The target is a region 4 (type 2) domain of the sigma factor 70 family, from an Actinomycetota protein. The binder is an antibody Fv with a heavy chain (HC) and a light chain (LC), each numbered sequentially.

Target: MAPDSSAKTIAELIATLPEEERLILTLHLVNMISATEIAEKLGVPERAVSSVIASGRSRLIGLIS

Starting binder: VH: EVQLVESGGGLVQPDGSLRLSCAVSGYVSGLKQSDNWIRQTPGKGLEWVASVSDDGDTSYNPSVKGRITISRDGSKNTFYLQMNSLRAEDTAVYYCAKLFTLGGVITLTVWGQGTLVTVSS VL: DIQLTQSPSSLSASVGDRVTITCRASKSISDDGENYLNWYQQKPGRAPKLLIYAADELQSGVPSRFSGSGSGTHFTLTISSLQPEDFATYYCQQAYSSPLTFGQGTKVEIK

Backbone model:
Amino acid sequence: MAPDSSAKTIAELIATLPEEERLILTLHLVNMISATEIAEKLGVPERAVSSVIASGRSRLIGLIS
Amino acid sequence: EVQLVESGGGLVQPDGSLRLSCAVSGYVSGLKQSDNWIRQTPGKGLEWVASVSDDGDTSYNPSVKGRITISRDGSKNTFYLQMNSLRAEDTAVYYCAKLFTLGGVITLTVWGQGTLVTVSS
Amino acid sequence: DIQLTQSPSSLSASVGDRVTITCRASKSISDDGENYLNWYQQKPGRAPKLLIYAADELQSGVPSRFSGSGSGTHFTLTISSLQPEDFATYYCQQAYSSPLTFGQGTKVEIK
Repeated sequence: MAPDSSAKTIAELIATLPEEERLILTLHLVNMISATEIAEKLGVPERAVSSVIASGRSRLIGLIS
Repeated sequence: EVQLVESGGGLVQPDGSLRLSCAVSGYVSGLKQSDNWIRQTPGKGLEWVASVSDDGDTSYNPSVKGRITISRDGSKNTFYLQMNSLRAEDTAVYYCAKLFTLGGVITLTVWGQGTLVTVSS
Repeated sequence: DIQLTQSPSSLSASVGDRVTITCRASKSISDDGENYLNWYQQKPGRAPKLLIYAADELQSGVPSRFSGSGSGTHFTLTISSLQPEDFATYYCQQAYSSPLTFGQGTKVEIK
């Protein structure tokens, strides 16, 4: 059980990231939306979305290591 | 999805003024973006006119400096182009467009349909 | 300002032809492995539509017959097999520095 308030959810870890990573990672990791769907919904290039996801995942891995 | 619709175009006398509006629907906070006006003269190509960032910083093409002002309402659902001292060379179709910067990629991916401004003598 | 010059200004071609359009920048619009060059398609009475970004990446929903290449000051847009719906004017655009600038356009007509 997580009665320990010092443990952080994926959403709480995402909140510590740069602004553009917060939006993209929330959609991808919390809301489970693919990079392709994110790009279509937001009207942004898919490669740009994938790049931010990769960078954000790397940063999140650093936080839990 | 983000959509843009221009309004306010029409026929105007030389040295007159006109204010264009761009209605924004589906705005998404958290993306690095700017609101832009781009014009296209009959028989010519595209010319960037002005932009306003989410932080409110404005930028203008030197060709329109001093005569044109871009602004945005506080809700970010509408932005405007105020044009003064209009000349024949300002006759164009005016588009509003969103510039997005994400992951090092900079694109004008969302455009309105355009509104025609005609400056007649 | 960075000037973009497209070649040719117009062309006529048959369905199925390979079409190549070039865009030359007055100074390099590439930095650290990124090419700040986009291509747009515009049909009569319509707004421009993004086709290619970062010189060689296809925008979502764009047919694979479109491709882009280049770096520095030289860029190309290629349509490998021209289709009737490709009748349009094509613009390159740089996003390297303000002011944003566009090429003068290349009008593609289908015979």

The target site spans helical residues Glu19, Glu20, Leu23, Ile24, Glu40 to Leu42, and Glu46 to Val52, plus the loop Gly43, Val44, Pro45. All structures and binding outcomes here come from a model's assessment of each interface, not from measurement. Each step alters the parent sequence, the best design so far.

Problem 1. Would LC Y53R+Q59F hurt how this binder sticks to the target?

Solution. Yes, it is predicted to hurt. The step puts a charge in the framework and an aromatic ring in CDR-L2. Neither parent nor variant docks reliably, so contacts cannot say why.

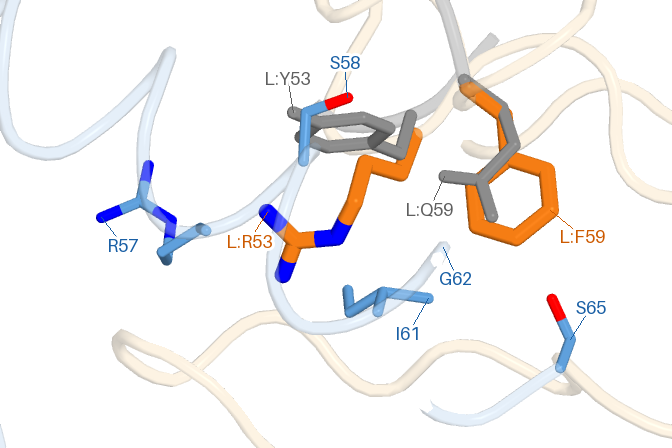
LC Y53R+Q59F near target Arg57, Ser58 and Ile61, with old side chains gray, new ones orange and target residues blue. The close-ups each come from a single predicted structure, whose polar contacts are dashed; some don't hold up in repeat predictions, and the text doesn't count them.

Problem 2. How would you describe the predicted impact of HC S29A + LC S60E?

Solution. Negligible, most likely. CDR-H1 loses a hydroxyl and CDR-L2 gains an acid, but docking remains uncertain. The parent sequence stays.

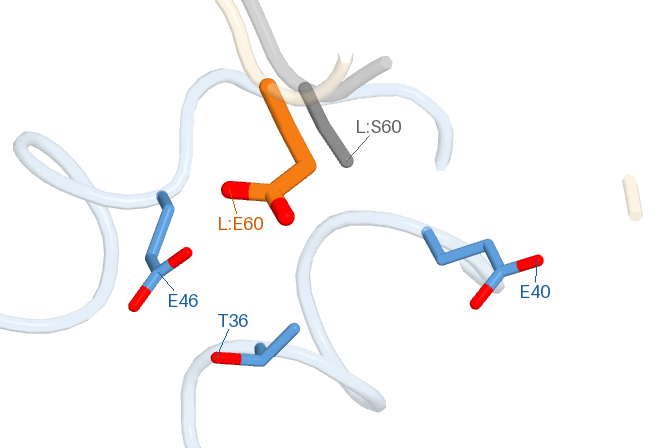
LC S60E with target Thr36, Glu40 and Glu46.

Problem 3. Is HC G103N+V110T + LC S60K harmful or helpful to the modelled complex?

Solution. Harmful. CDR-H3 becomes more polar and CDR-L2 gains a positive charge, with no dependable structure to explain the loss.

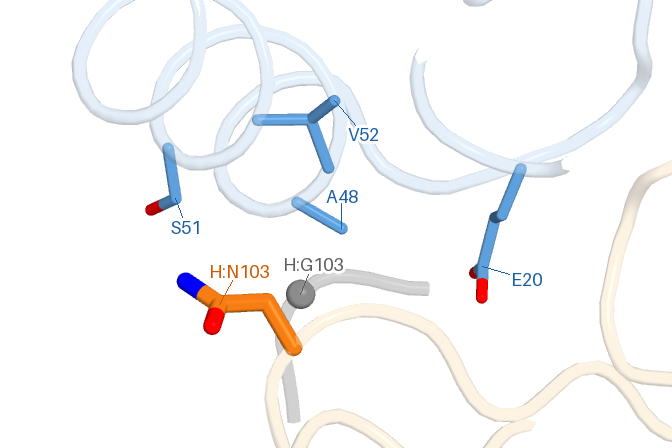
HC G103N with target Glu20, Ala48, Ser51 and Val52.

Problem 4. With HC L31E + LC Y53D, is predicted binding tightened or loosened?

Solution. Loosened, by the look of it. Acids replace a greasy CDR-H1 side chain and a framework ring, and the binder still finds no definite placement.

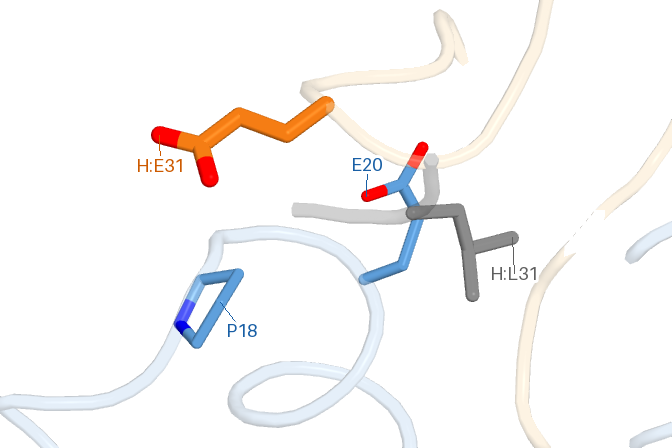
HC L31E with target Pro18 and Glu20.

Problem 5. True or false: with HC G30V + LC S60K, predicted binding falls below the parent's.

Solution. True. Valine restricts a flexible CDR-H1 position and lysine adds charge to CDR-L2, but the unsettled models implicate neither in particular.

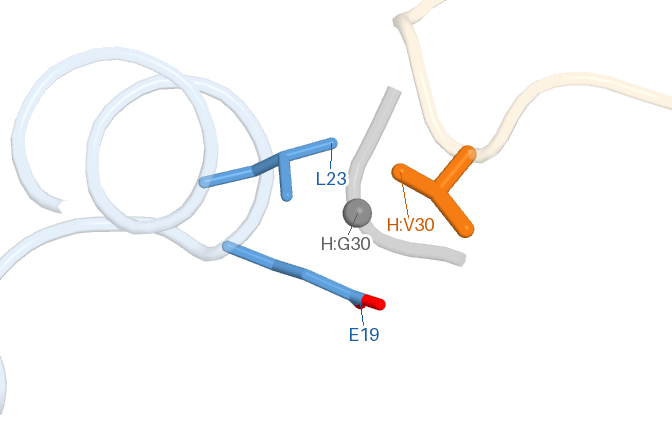
HC G30V with target Glu19 and Leu23.

Problem 6. Tag the prediction for HC G30W+T107R + LC E57M: better, worse or tie.

Solution. Worse. CDR-H1 and CDR-H3 gain bulk while CDR-L2 loses an acid. No trustworthy contacts emerge.

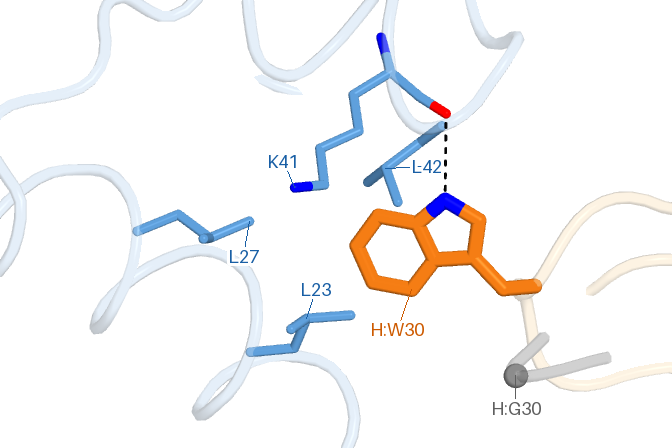
HC G30W with target Leu23, Leu27, Lys41 and Leu42.

Problem 7. Would HC V28I+T109A + LC A95D weaken binding?

Solution. Yes, that is the prediction. A CDR-H1 side chain grows, one in CDR-H3 shrinks and CDR-L3 gains an acid. Docking stays unresolved, and the starting design remains the parent.

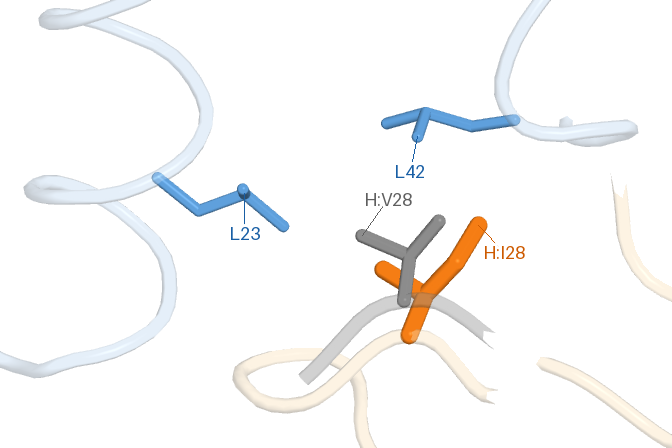
HC V28I with target Leu23 and Leu42.

Problem 8. What impact is HC F100N+T109W expected to have on binding?

Solution. Strongly positive, most likely. A defined complex appears, with both CDR-H3 residues at the target loop: HC Asn100 rests against Pro45, and HC Trp109 covers Gly43, Val44 and Pro45. A broad ring plausibly suits this nonpolar surface, though the paired changes share the credit. This becomes the parent sequence.

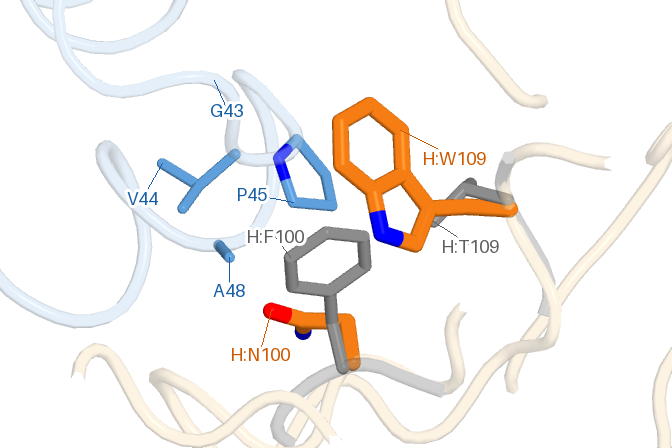
HC F100N+T109W with target Gly43, Val44, Pro45 and Ala48.

Problem 9. Does HC D54N+N100P+W109V harm or help the predicted complex?

Solution. It harms it greatly. HC positions 100 and 109 had lain against the target loop, whereas Asp54 in CDR-H2 had no lasting contact. Reliable docking disappears, leaving the cause open.

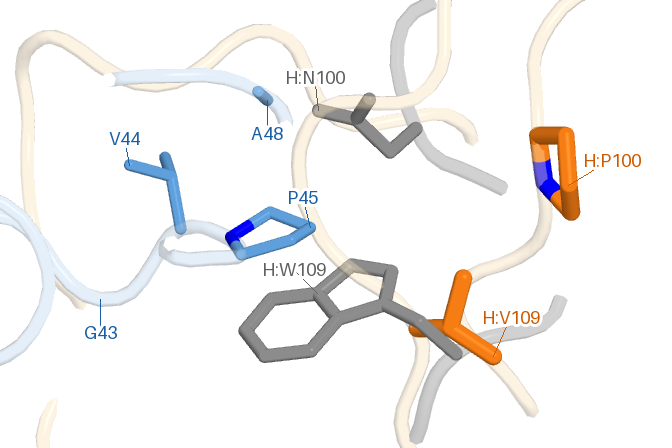
HC N100P+W109V with target Gly43, Val44, Pro45 and Ala48.

Problem 10. Does HC W109V + LC S98N tighten or loosen modelled binding?

Solution. Seemingly neither. HC Val109 keeps only Pro45 from the tryptophan's footprint, and LC position 98 in CDR-L3 remains uninvolved. As the binder repositions, HC Val28 loses its backbone hydrogen bond to target Leu42 but reaches Leu23, and HC Val105 meets Pro45 and Arg47. Such gains may offset the losses. The parent stays.

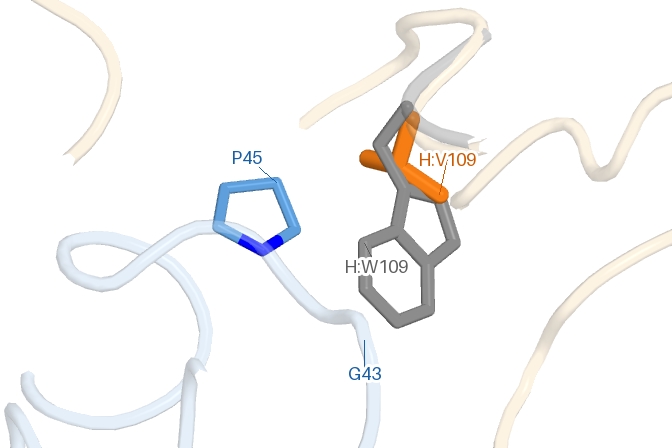
HC W109V with target Gly43 and Pro45.

Problem 11. True or false: LC Y53S+Q59L is predicted to bind less well than the parent.

Solution. True, and by a wide margin. LC Tyr53 lay against target Arg47, which serine only grazes, and LC position 59 loses its faint contact there. The binder moves, gaining a salt bridge from LC Glu57 to Arg47 but pulling HC Leu31 off Glu20 and Val44. The missing ring is a plausible cause.

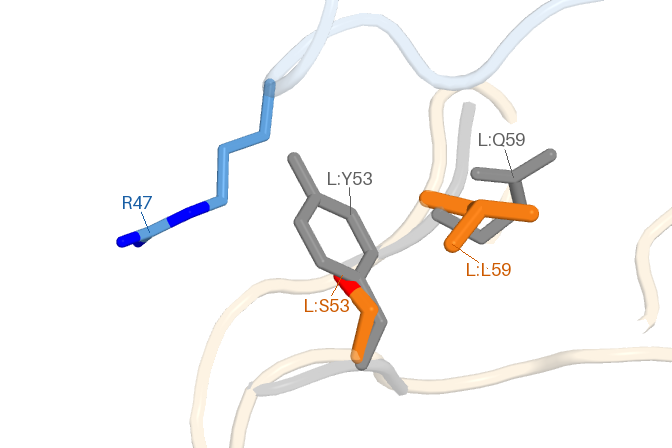
LC Y53S+Q59L with target Arg47.

Problem 12. Label HC Y27F+W109R as computed to be better, worse or a tie.

Solution. Much worse. HC position 27 in CDR-H1 lets go of target Gly43. HC Arg109 hydrogen-bonds to the Gly43 backbone but no longer covers Pro45, and the displaced binder loses the bond from HC Val28 to Leu42. The new polar contact apparently cannot compensate.

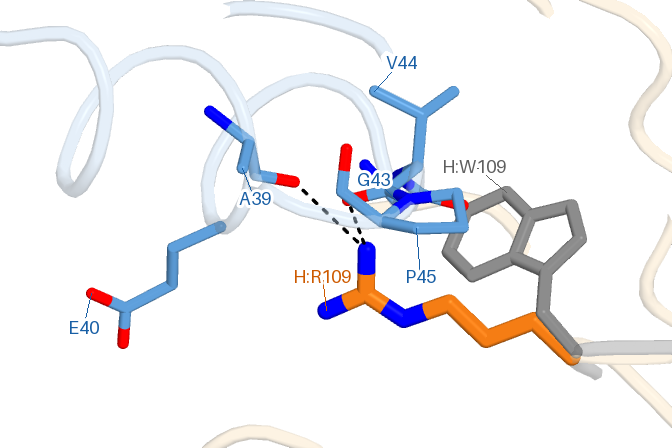
HC W109R with target Gly43, Val44 and Pro45.

Problem 13. Would HC N100P+L108I+W109V hurt the binder's hold on the target?

Solution. No, it is predicted to help. HC Pro100 sits on target Val44, where asparagine touched Pro45, and HC Val109 spans the whole loop. HC Ile108 makes no steady contact. In the new orientation, HC Val2 forms a backbone hydrogen bond with Lys41 and HC Val28 reaches Leu23, though Val28 loses its bond to Leu42.

Step 9 shares two of these changes, so context matters: HC L108I may shape CDR-H3, or D54N may have been damaging. This variant becomes the parent sequence.

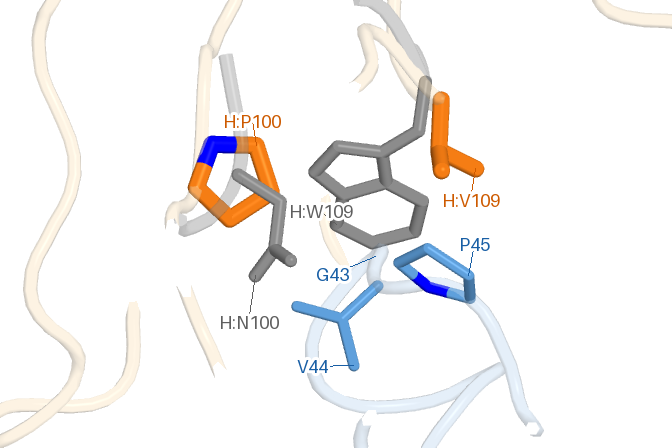
HC N100P+W109V with target Gly43, Val44 and Pro45.

Problem 14. How would you describe the modelled effect of HC G26E+V110N?

Solution. Negligible, most likely. HC position 26 in CDR-H1 stays out of contact, and HC Asn110 only brushes target Gly43, which valine leaned on. The bond from HC Val2 to Lys41 and the contact of HC Leu31 with Glu20 also go, at no evident cost. The parent stays.

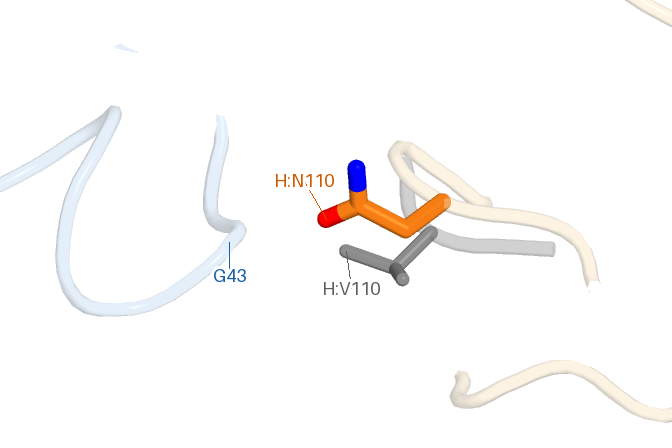
HC V110N with target Gly43.

Problem 15. Is HC G26E + LC Y53R expected to be harmful or helpful?

Solution. Very harmful. LC Tyr53 lay against target Pro45 and Arg47 and hydrogen-bonded to the Arg47 backbone, but the variant has no dependable placement. Since G26E was tolerated in step 14, suspicion falls on Y53R, which would set one positive charge against another.

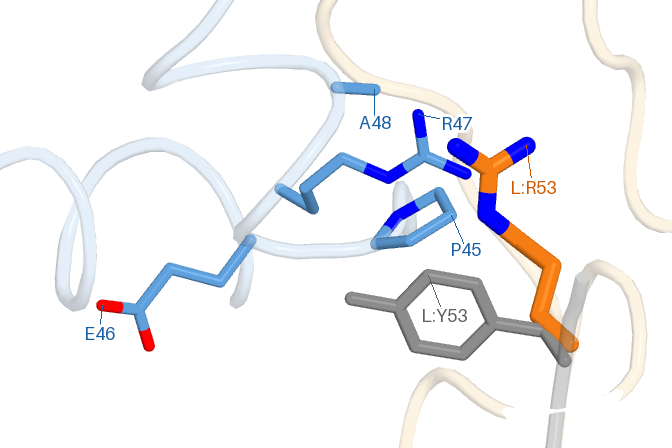
LC Y53R with target Pro45, Glu46, Arg47 and Ala48.

Problem 16. With HC V28K+L102G + LC E34R, does computed binding tighten or loosen?

Solution. It loosens sharply, and docking becomes uncertain. HC Val28 had touched target Leu23 and Leu42, while HC Leu102 in CDR-H3 nestled among Glu20, Ile24, Val44, Ala48, Val49 and Val52. LC Glu34 in CDR-L1 had a salt bridge to Arg47. Burying a charge, emptying a pocket or reversing an ion pair could each be responsible.

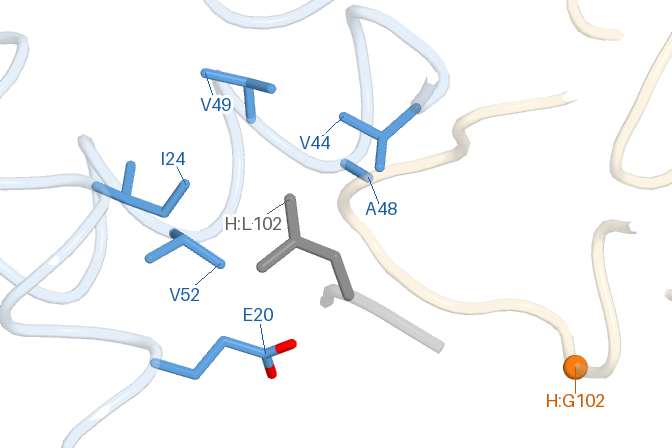
HC L102G with target Ile24, Val44, Ala48, Val49 and Val52.

Problem 17. True or false: HC V28E+T107V lowers predicted binding.

Solution. True. HC Glu28 gains a salt bridge to target Lys41 and keeps Leu42, but gives up Leu23. HC position 107 touches Pro45 either way. The leucine patch may prefer a nonpolar partner, although the two changes are not separated.

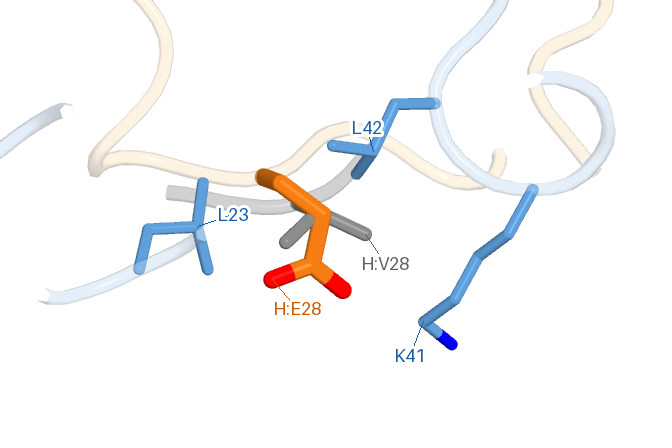
HC V28E with target Leu23, Lys41 and Leu42.

Problem 18. Tag the modelled result of HC V28I+V109T: better, worse or tie.

Solution. Much worse. HC Ile28 keeps target Leu23 and Leu42 and adds Lys41. HC Thr109 stays on Val44 and Pro45 but trades snug contact with Gly43 for a hydrogen bond to its backbone. HC Val2 loses its bond to Lys41, yet so does the tie in step 14, so contacts explain the drop poorly.

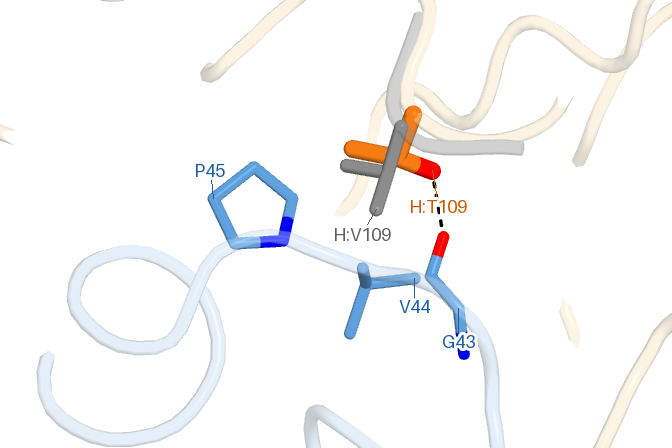
HC V109T with target Gly43, Val44 and Pro45.

The best design comes from step 13 and differs from the start by HC F100P+L108I+T109V. Its predicted binding is far better than the start's, with moderate confidence in the interface.

Final binder: VH: EVQLVESGGGLVQPDGSLRLSCAVSGYVSGLKQSDNWIRQTPGKGLEWVASVSDDGDTSYNPSVKGRITISRDGSKNTFYLQMNSLRAEDTAVYYCAKLPTLGGVITIVVWGQGTLVTVSS VL: DIQLTQSPSSLSASVGDRVTITCRASKSISDDGENYLNWYQQKPGRAPKLLIYAADELQSGVPSRFSGSGSGTHFTLTISSLQPEDFATYYCQQAYSSPLTFGQGTKVEIK

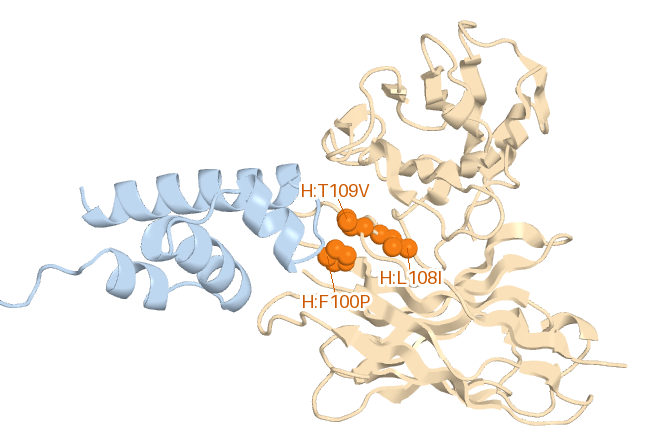
The whole final complex, target pale blue and binder pale orange, with side chains that differ from the start as orange spheres.

The predictions favor nonpolar cover for the target's Gly43, Val44 and Pro45 loop: valine or tryptophan at HC 109, with proline at HC 100 in the best design and Val105 and Thr107 alongside. They also favor keeping HC Leu102 in the hydrophobic hollow between helices, HC Val28 on Leu23 and Leu42, and HC Leu31 against Leu42 and Val44. Backbone hydrogen bonds from HC Val2 to Lys41 and HC Lys32 to Glu20 edge this surface. Target Arg47 appears to want the ring of LC Tyr53 and the acids LC Glu34 and Glu57.

Judging from combined changes, the predictions disfavor replacing LC Tyr53, bringing positive charge toward Arg47, charging HC 28, stripping HC Leu102, or putting arginine or threonine at HC 109, even when a new hydrogen bond or salt bridge results.